Student: The target is the DUF4333 domain-containing protein from Luteitalea.

Target sequence: MVLLSSLRLPSLVLVASLPMLAGCTQNLNVESIGPSITQGVSDQVGLKLAKVSCPSEPRPLKKDDVFECVGDVEGGGTLRIAVTQTDDTGNITWKVARTEGLLDLSKVEASIVTGLKQQAQVDAKATCGGKWKAAKKGDAFDCNATAPDGTPIPIAVTVTDDQGNVSWETK

Starting nanobody, numbered sequentially along the chain: QLQLVESGGGLVQAGGSLRLSCTASGSTFFMGWFRQGPGKEREFVASILVKYGYIYYVDSVKGRFTISRDNAKNTLYLQMNSLKSEDTAVYYCAARRPIGPDSPYHWGKGTRVTVSS

Predicted starting complex, target first:
């Protein structure tokens, strides 16, 4: 009778019962992403984030996977942050993709410099006191322009929308 | 409505002098002189930021032209010395109240300067 217990060595099917092979799905560790982005934005952009919100769904480890987190800025405004997995082992890089409710002060400074040169023949320098400002429509603040001889030219700035547009004039 | 009235244009020989005047009907932040020569576009000549006293000249007139202002009369002057034939133009007074991307120029009607050889 060839029905020996050798047919019953389907216990060797214990090899097939290696569920760890079937269950070896590794997910990105999302717990470290928020703090890493918060520190990086502070160091590279100069903004303090109150909160970072990333997609809640589990994400498999996958090189070149891209997803978006949202950074809430202290004082107002948001950052849309593109996150890229750089390998299959949980390493990431990130960049700011978009902003909302944030004013790019370098663009305001450039507009003032250009306007004073074109309209008043002043090769001025301008400072609004930083790179970014949380601002909404109707907010007002001052910048300072300086003529080549050191003459101060105060500038009034008014935020005209929530998309970072301004109006400005000499005081 | 801001108004600007120029005077002092005329005919002068090369090497001579003229003094232009511009009286504004109200307060200004920027006042300046522009000119338009025959067949040319209007070009900047000299300006003052009234409140701050910052004065600027285009290179072609530096050392020959002097801008000054009588604040009591609200009047801008352009003293033009060592005049050359290339200074022949209609000279326009211009002003702005504030300076900004939407701030228009206010223009005078112009005064003619002719420099003969």
């Amino acid at each position: 009778m060839v029905l020996l217990s050798s047919l019953r060595l389907p216990s060797l099917v214990l090899v097939a019962s290696l569920p760890m092979l079937a269950g070896c799905t590794q997910n990105l560790n999302v717990e470290s992403i928020g703090p890493s982005i918060t520190q990086g934005v502070s160091d590279q952009v100069g903004l303090k984030l109150a909160k970072v919100s990333c997609p809640s769904e589990p994400r498999p480890l996958k090189k070149d996977d891209v997803f978006e987190c949202v950074g809430d800025v202290e004082g107002g405004g948001t950052l849309r942050i593109a996150v890229t997995q750089t390998d299959d082992t949980g390493n990431i890089t990130w960049k700011v993709a978009r902003t909302e409710g944030l004013l790019d002060l370098s663009k305001v400074e450039a507009s003032i410099v250009t306007g004073l040169k074109q309209q008043a023949q002043v090769d001025a320098k301008a400072t609004c006191g930083g790179k970014w400002k949380a601002a909404k429509k109707g907010d007002a603040f001052d910048c300072n322009a300086t003529a080549p001889d050191g003459t101060p030219i105060p500038i009034a700035v008014t935020v005209t929308d929530d998309q970072g547009n301004v109006s400005w004039e000499t005081k | 409505q801001l108004q600007l009235v120029e005077s002092g244009g005329g005919l002068v020989q090369a090497g001579g002098s003229l003094r232009l005047s511009c009286t504004a009907s109200g307060s200004t932040f920027f006042m300046g002189w522009f000119r338009q020569g025959p067949g040319k576009e209007r070009e900047f000549v000299a300006s003052i930021l009234v409140k701050y006293g910052y004065i600027y000249y285009v290179d072609s007139v530096k050392g020959r032209f002097t801008i000054s202002r009588d604040n009591a009369k609200n009047t801008l002057y352009l003293q033009m010395n060592s005049l050359k034939s290339e200074d022949t133009a209609v000279y326009y007074c211009a002003a702005r109240r504030p300076i900004g991307p939407d701030s228009p120029y206010h223009w005078g009607k112009g005064t003619r300067v002719t420099v003969s050889s």

Tutor: All structures and outcomes here come from computational predictions, and none is measured in an assay.

Student: What happens with F30->T and Y54->R in the binder?

Tutor: The variant ranks lower than the starting design, which stays the parent. There, F30 rests against the target's A120, while Y54 lies across the target's V122, A147, P148 and D149. The variant cannot be placed reliably, so its contacts are unknown. Trading two rings for a small polar group and a charged one probably costs nonpolar contact, but their effects cannot be separated.

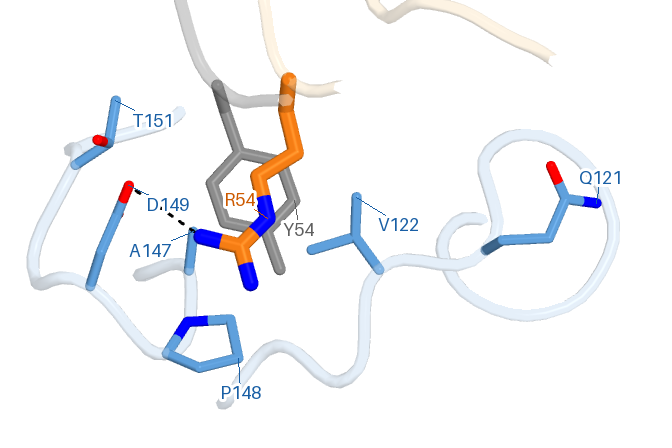
Y54->R is shown near target residues V122, A147, P148 and D149, with the old side chain gray, the new one orange and the target's residues blue. These views use one predicted model apiece and draw its polar contacts as dashes; some don't hold up in repeat predictions, and the text doesn't count them.

Student: How about R96->L with P98->R?

Tutor: The calculation disfavors this pair. In the parent, R96 meets the target's Q119, on a helix, and P98 meets its E169, on a strand. Arginine might seem a good partner for that glutamate, but no dependable pose emerges to show such a pairing or to tell which edit is responsible.

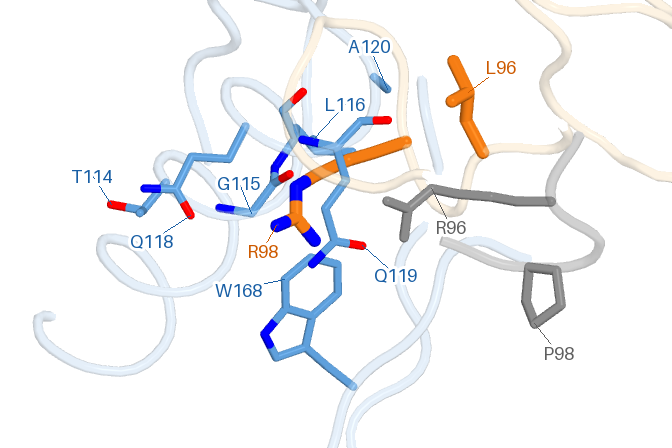
R96->L and P98->R are overlaid on the parent's pose near target residues L116, Q118, Q119 and W168.

Student: And K51->G with R96->I?

Tutor: This ranks about level with the parent, so neither edit is kept. Binder position 51 loses its faint contact with the target's K171. I96 still touches the target's Q119, now joined by the binder's Y105, while the binder's Y52 leaves the target's I153. Arginine at 96 therefore seems replaceable in this setting.

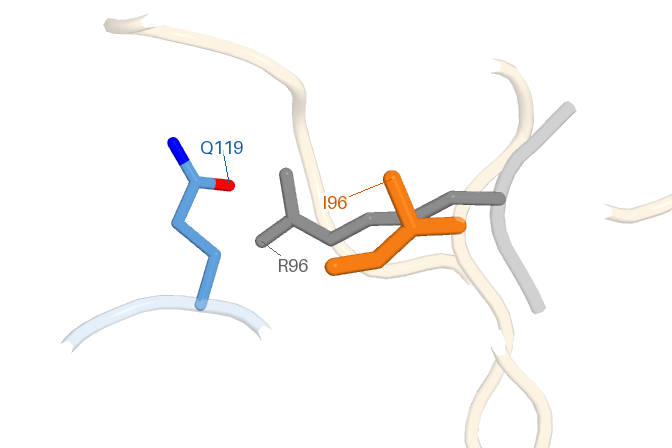
R96->I is shown beside the target's Q119.

Student: What do F29->Y and Y56->S do?

Tutor: Together they rank higher, and this variant becomes the parent. Y29 keeps the old ring's contact with the target's T170 and also reaches its K171. Where Y56 only grazes the target's Q121, the smaller S56 hydrogen bonds to that residue's backbone. Either gain could matter, since one extends an aromatic contact and the other gives a loop backbone a polar partner.

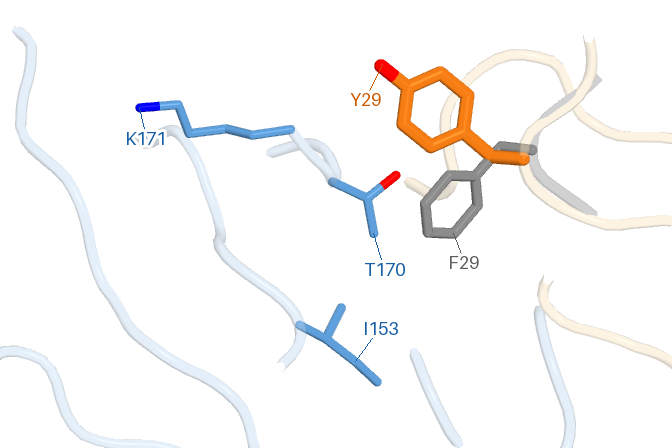
F29->Y is shown with target residues I153, T170 and K171.

Student: What about I99->Y and P101->L?

Tutor: The variant ranks far lower. The parent's I99 nestles against the target's L116, A120 and T170 and bonds to T170 through its backbone, while P101 sits against the target's W168. No trustworthy arrangement is predicted after the edits. Bulkier side chains may crowd this spot between helix and strand, and losing proline may also loosen the binder's loop.

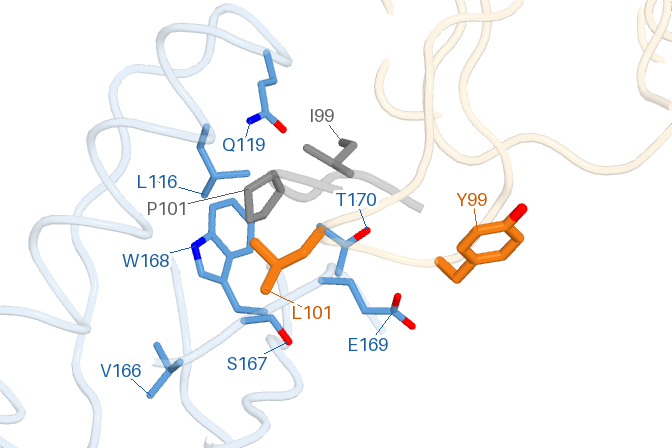
I99->Y and P101->L are overlaid on the parent's pose near target residues L116, Q119, W168 and T170.

Student: How does Y52->L fare alongside I99->N?

Tutor: It is a strongly disfavored combination. The parent's Y52 touches the target's I153 and P154 and hydrogen bonds to the backbone of its K171. Leucine lacks the ring and hydroxyl, and asparagine puts a polar amide where I99 meets nonpolar surface. The two losses may compound each other, although the variant has no reliable pose to confirm that.

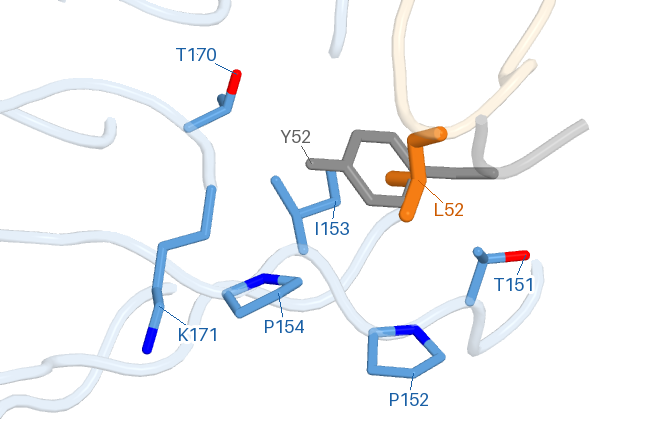
Y52->L is shown among target residues T151, I153, P154 and K171.

Student: Suppose the edits are Y52->F and G100->L?

Tutor: That ranks lower than the parent. F52 touches the target's T151 and P154, but neither it nor the binder's K51 retains a hydrogen bond to the target's K171. G100's backbone bond to the target's Q119 gives way to a contact between L100 and the target's E169. The lost bonds may explain the drop, or the loop may need glycine's flexibility.

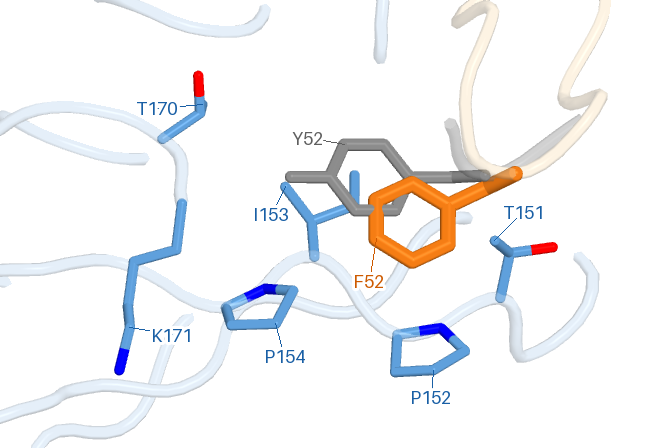
Y52->F is shown near target residues T151, I153, P154 and K171.

Student: And if Y52->F comes with S47->W?

Tutor: Then the variant ranks far lower. The parent's S47 only brushes the target's A120 and Q121, and removing Y52's hydroxyl again takes away a potential partner for the target's K171. The new contacts are uncertain. Tryptophan may be too large for position 47, but that is an inference, since neither edit appears alone.

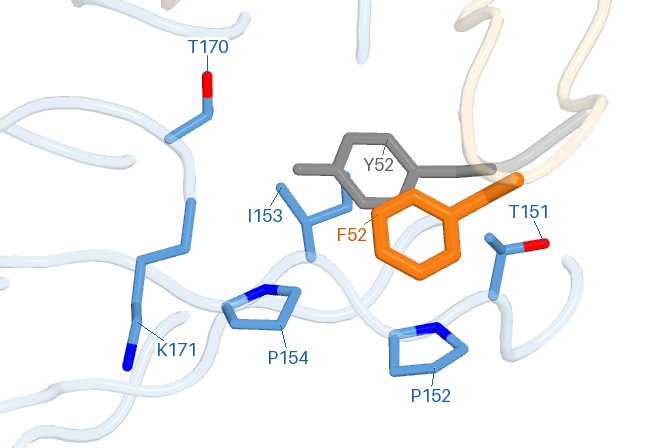
Y52->F is shown with the target's T151 to P154, T170 and K171.

Student: What does L49->V do by itself?

Tutor: The calculation disfavors it. L49 reaches both V122 and I153 on the target, whereas valine just skims V122. The binder's Y52 also loses touch with the target's I153. Both leucine and valine are hydrophobic, so the likely issue is reach: the shorter side chain cannot span this nonpolar patch.

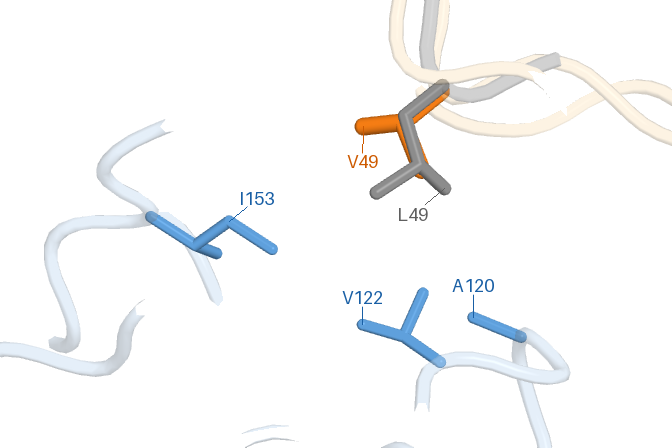
L49->V is shown with target residues A120, V122 and I153.

Student: What about F30->S with L49->R?

Tutor: This pair ranks far below the parent. F30 normally covers the target's A120, and L49 its V122 and I153. The variant finds no convincing placement. Serine probably leaves nonpolar surface uncovered, while arginine brings a charge to hydrocarbon side chains that cannot compensate it. Either or both could contribute.

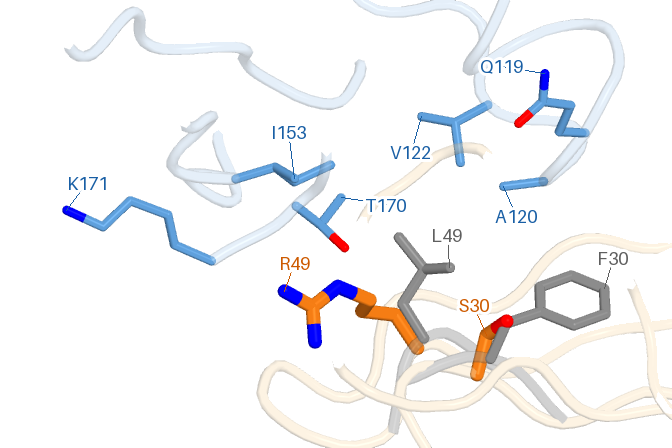
F30->S and L49->R are overlaid on the parent's pose near target residues A120, V122 and I153.

Student: How do Y29->Q and I99->E compare with the parent?

Tutor: They are heavily disfavored. The edits remove the ring that touches the target's T170 and K171 and the isoleucine beside its L116 and A120. The predicted complex is too uncertain to supply new contacts. One plausible cost is stripping water from a charged glutamate in those nonpolar surroundings.

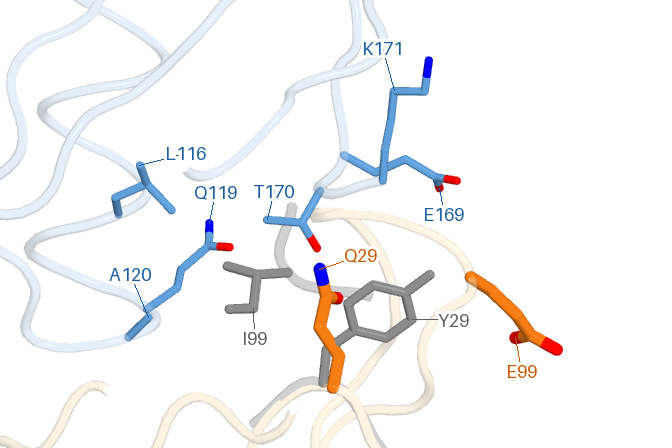
Y29->Q and I99->E are overlaid on the parent's pose near target residues L116, A120, T170 and K171.

Student: And two arginines, Y29->R and S47->R?

Tutor: The variant ranks lower. R29 exchanges the ring's contacts for a hydrogen bond to the target's K171 backbone. R47 reaches further than serine, touching the target's A120 and bonding to the backbones of A120 and Q121. Meanwhile, the binder's L49 leaves the target's I153, and its K51 and S56 lose their bonds to the target's K171 and Q121. The new bonds apparently fail to repay those losses.

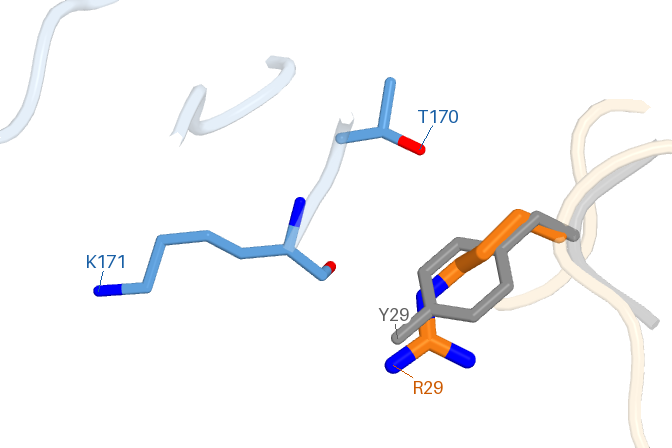
Y29->R is shown beside the target's T170 and K171.

Student: What happens with P98->K alone?

Tutor: It is favored by the calculation and joins the parent. Like proline, K98 lies against the target's E169, and its positive charge may suit that glutamate, although no salt bridge is predicted. The binder's I99 gains the target's Q119 and W168, suggesting that the loop settles better without this proline. The binder's Y52 shifts from the target's I153 to T151, and Y29 and K51 give up interactions with the target's K171.

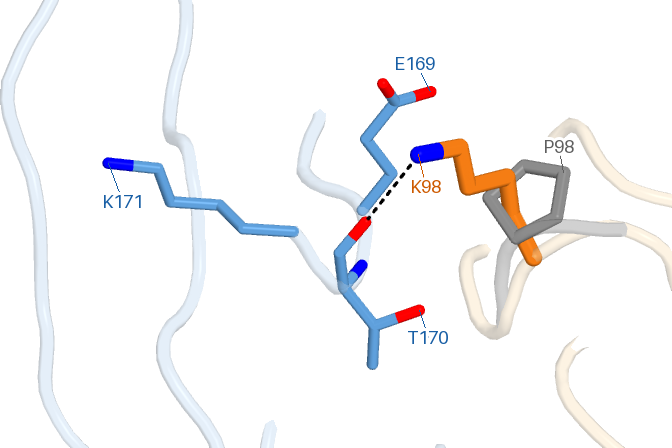
P98->K is shown with target residues E169, T170 and K171.

Student: How about F30->L and D102->E?

Tutor: The ranking is essentially unchanged, and the parent stays. L30 covers the target's A120 as phenylalanine does, so an aromatic ring seems optional there. D102 only grazes the target's S167, and E102 has no lasting partner. The binder's Y54 adds the target's T151 without an evident net benefit.

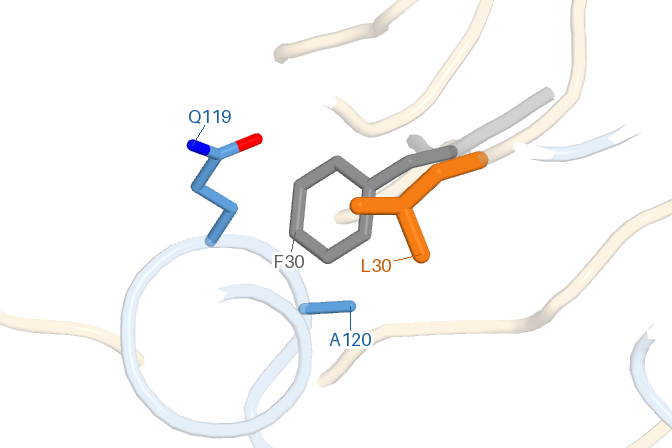
F30->L is shown beside the target's Q119 and A120.

Student: What about F30->Y with I99->N?

Tutor: The calculation has no clear preference, so these edits are left behind. Y30 keeps the target's A120 and also touches and hydrogen bonds to its Q121. N99 retains backbone pairing with the target's T170 but loses L116, Q119, A120 and W168. Elsewhere, the binder's K51 regains its bond to the target's K171, Y52 moves back to the target's I153 and P154, and G100 loses its bond to the target's Q119. Gains may offset losses. I99->N ranks far lower alongside Y52->L in the earlier parent, so its company evidently matters.

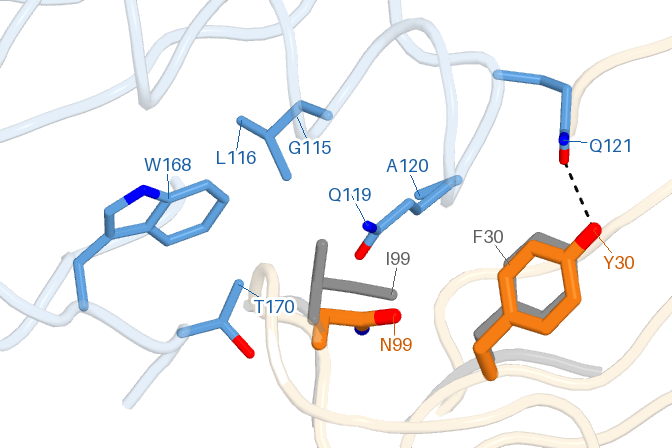
F30->Y and I99->N are shown among target residues L116, Q119, A120, Q121 and T170.

Student: What do Y52->V and D102->G do?

Tutor: This variant ranks higher and becomes the parent. V52 holds the target's T151 as tyrosine does, with much less bulk, while G102 drops the marginal contact with the target's S167. The binder's K51 now lies against the target's K171 and bonds to its backbone, and Y54 extends to the target's T151. Valine may make room for its neighbours, or glycine may relax its loop, but neither can take sole credit.

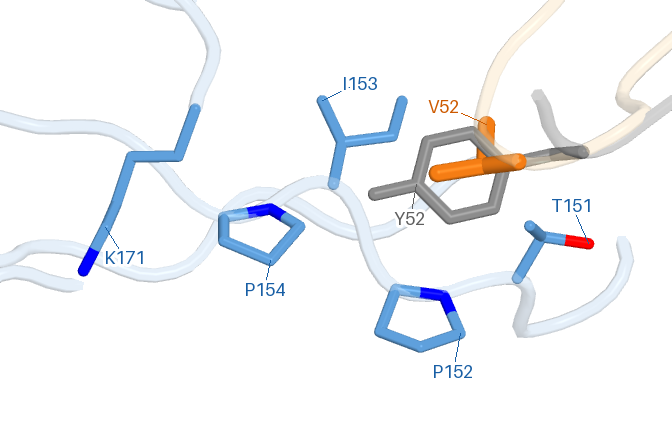
Y52->V is shown near target residues T151, I153, P154 and K171.

Student: And Y54->F?

Tutor: It ranks about the same, so the parent keeps tyrosine. Either ring lies across the target's V122, A147, P148, D149 and T151. That suggests the broad aromatic face does the work, with little help from the hydroxyl.

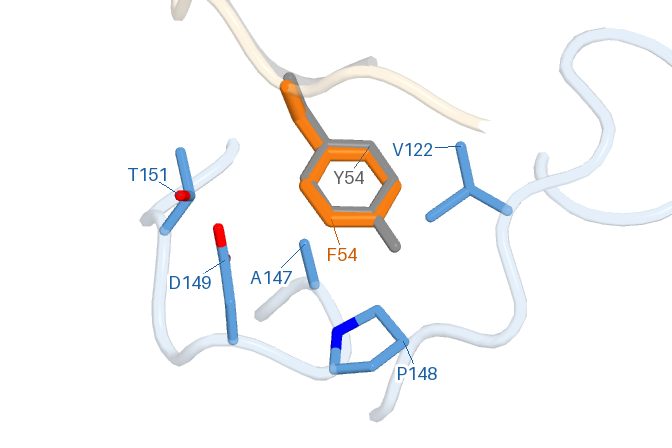
Y54->F is shown with target residues V122, A147, P148, D149 and T151.

Student: Which design ranks highest overall?

Tutor: The one carrying F29->Y, Y52->V, Y56->S, P98->K and D102->G. It ranks far higher than the start, and its interface is predicted with moderate confidence.

Its sequence is: QLQLVESGGGLVQAGGSLRLSCTASGSTYFMGWFRQGPGKEREFVASILVKVGYISYVDSVKGRFTISRDNAKNTLYLQMNSLKSEDTAVYYCAARRKIGPGSPYHWGKGTRVTVSS

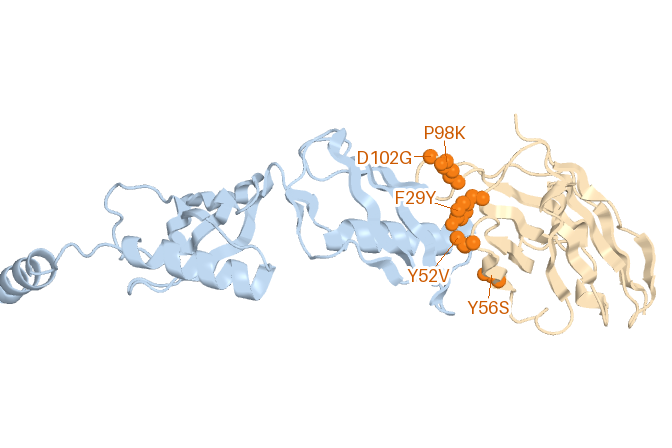
The whole final complex is shown with the target pale blue, the binder pale orange and the side chains that differ from the start as orange spheres.

Student: So what does this target want from a binder?

Tutor: The predictions favor nonpolar cover for the target's A120, V122 and I153 and its loop around P148. On the binder, that means a sizeable hydrophobic or aromatic residue at 30, leucine at 49 and an aromatic ring at 54. They also favor a binder loop that joins the target's helix to its strand: I99 touches both and pairs with the target's T170 backbone, K98 sits by its E169, G100 bonds to its Q119, and P101 meets its W168. The binder's R96 and Y105 also bond to the target's Q119 in the top design.

Around these, the calculation favors tyrosine at 29 with serine at 56, and valine at 52 with glycine at 102, each supported only as a pair. It disfavors shortening L49, and it strongly disfavors the combinations that put charge at 49 or 99, or a large ring at 47 or 99. Extra hydrogen bonds bring no predicted advantage in the variants that sacrifice nonpolar contacts at 49 or 99.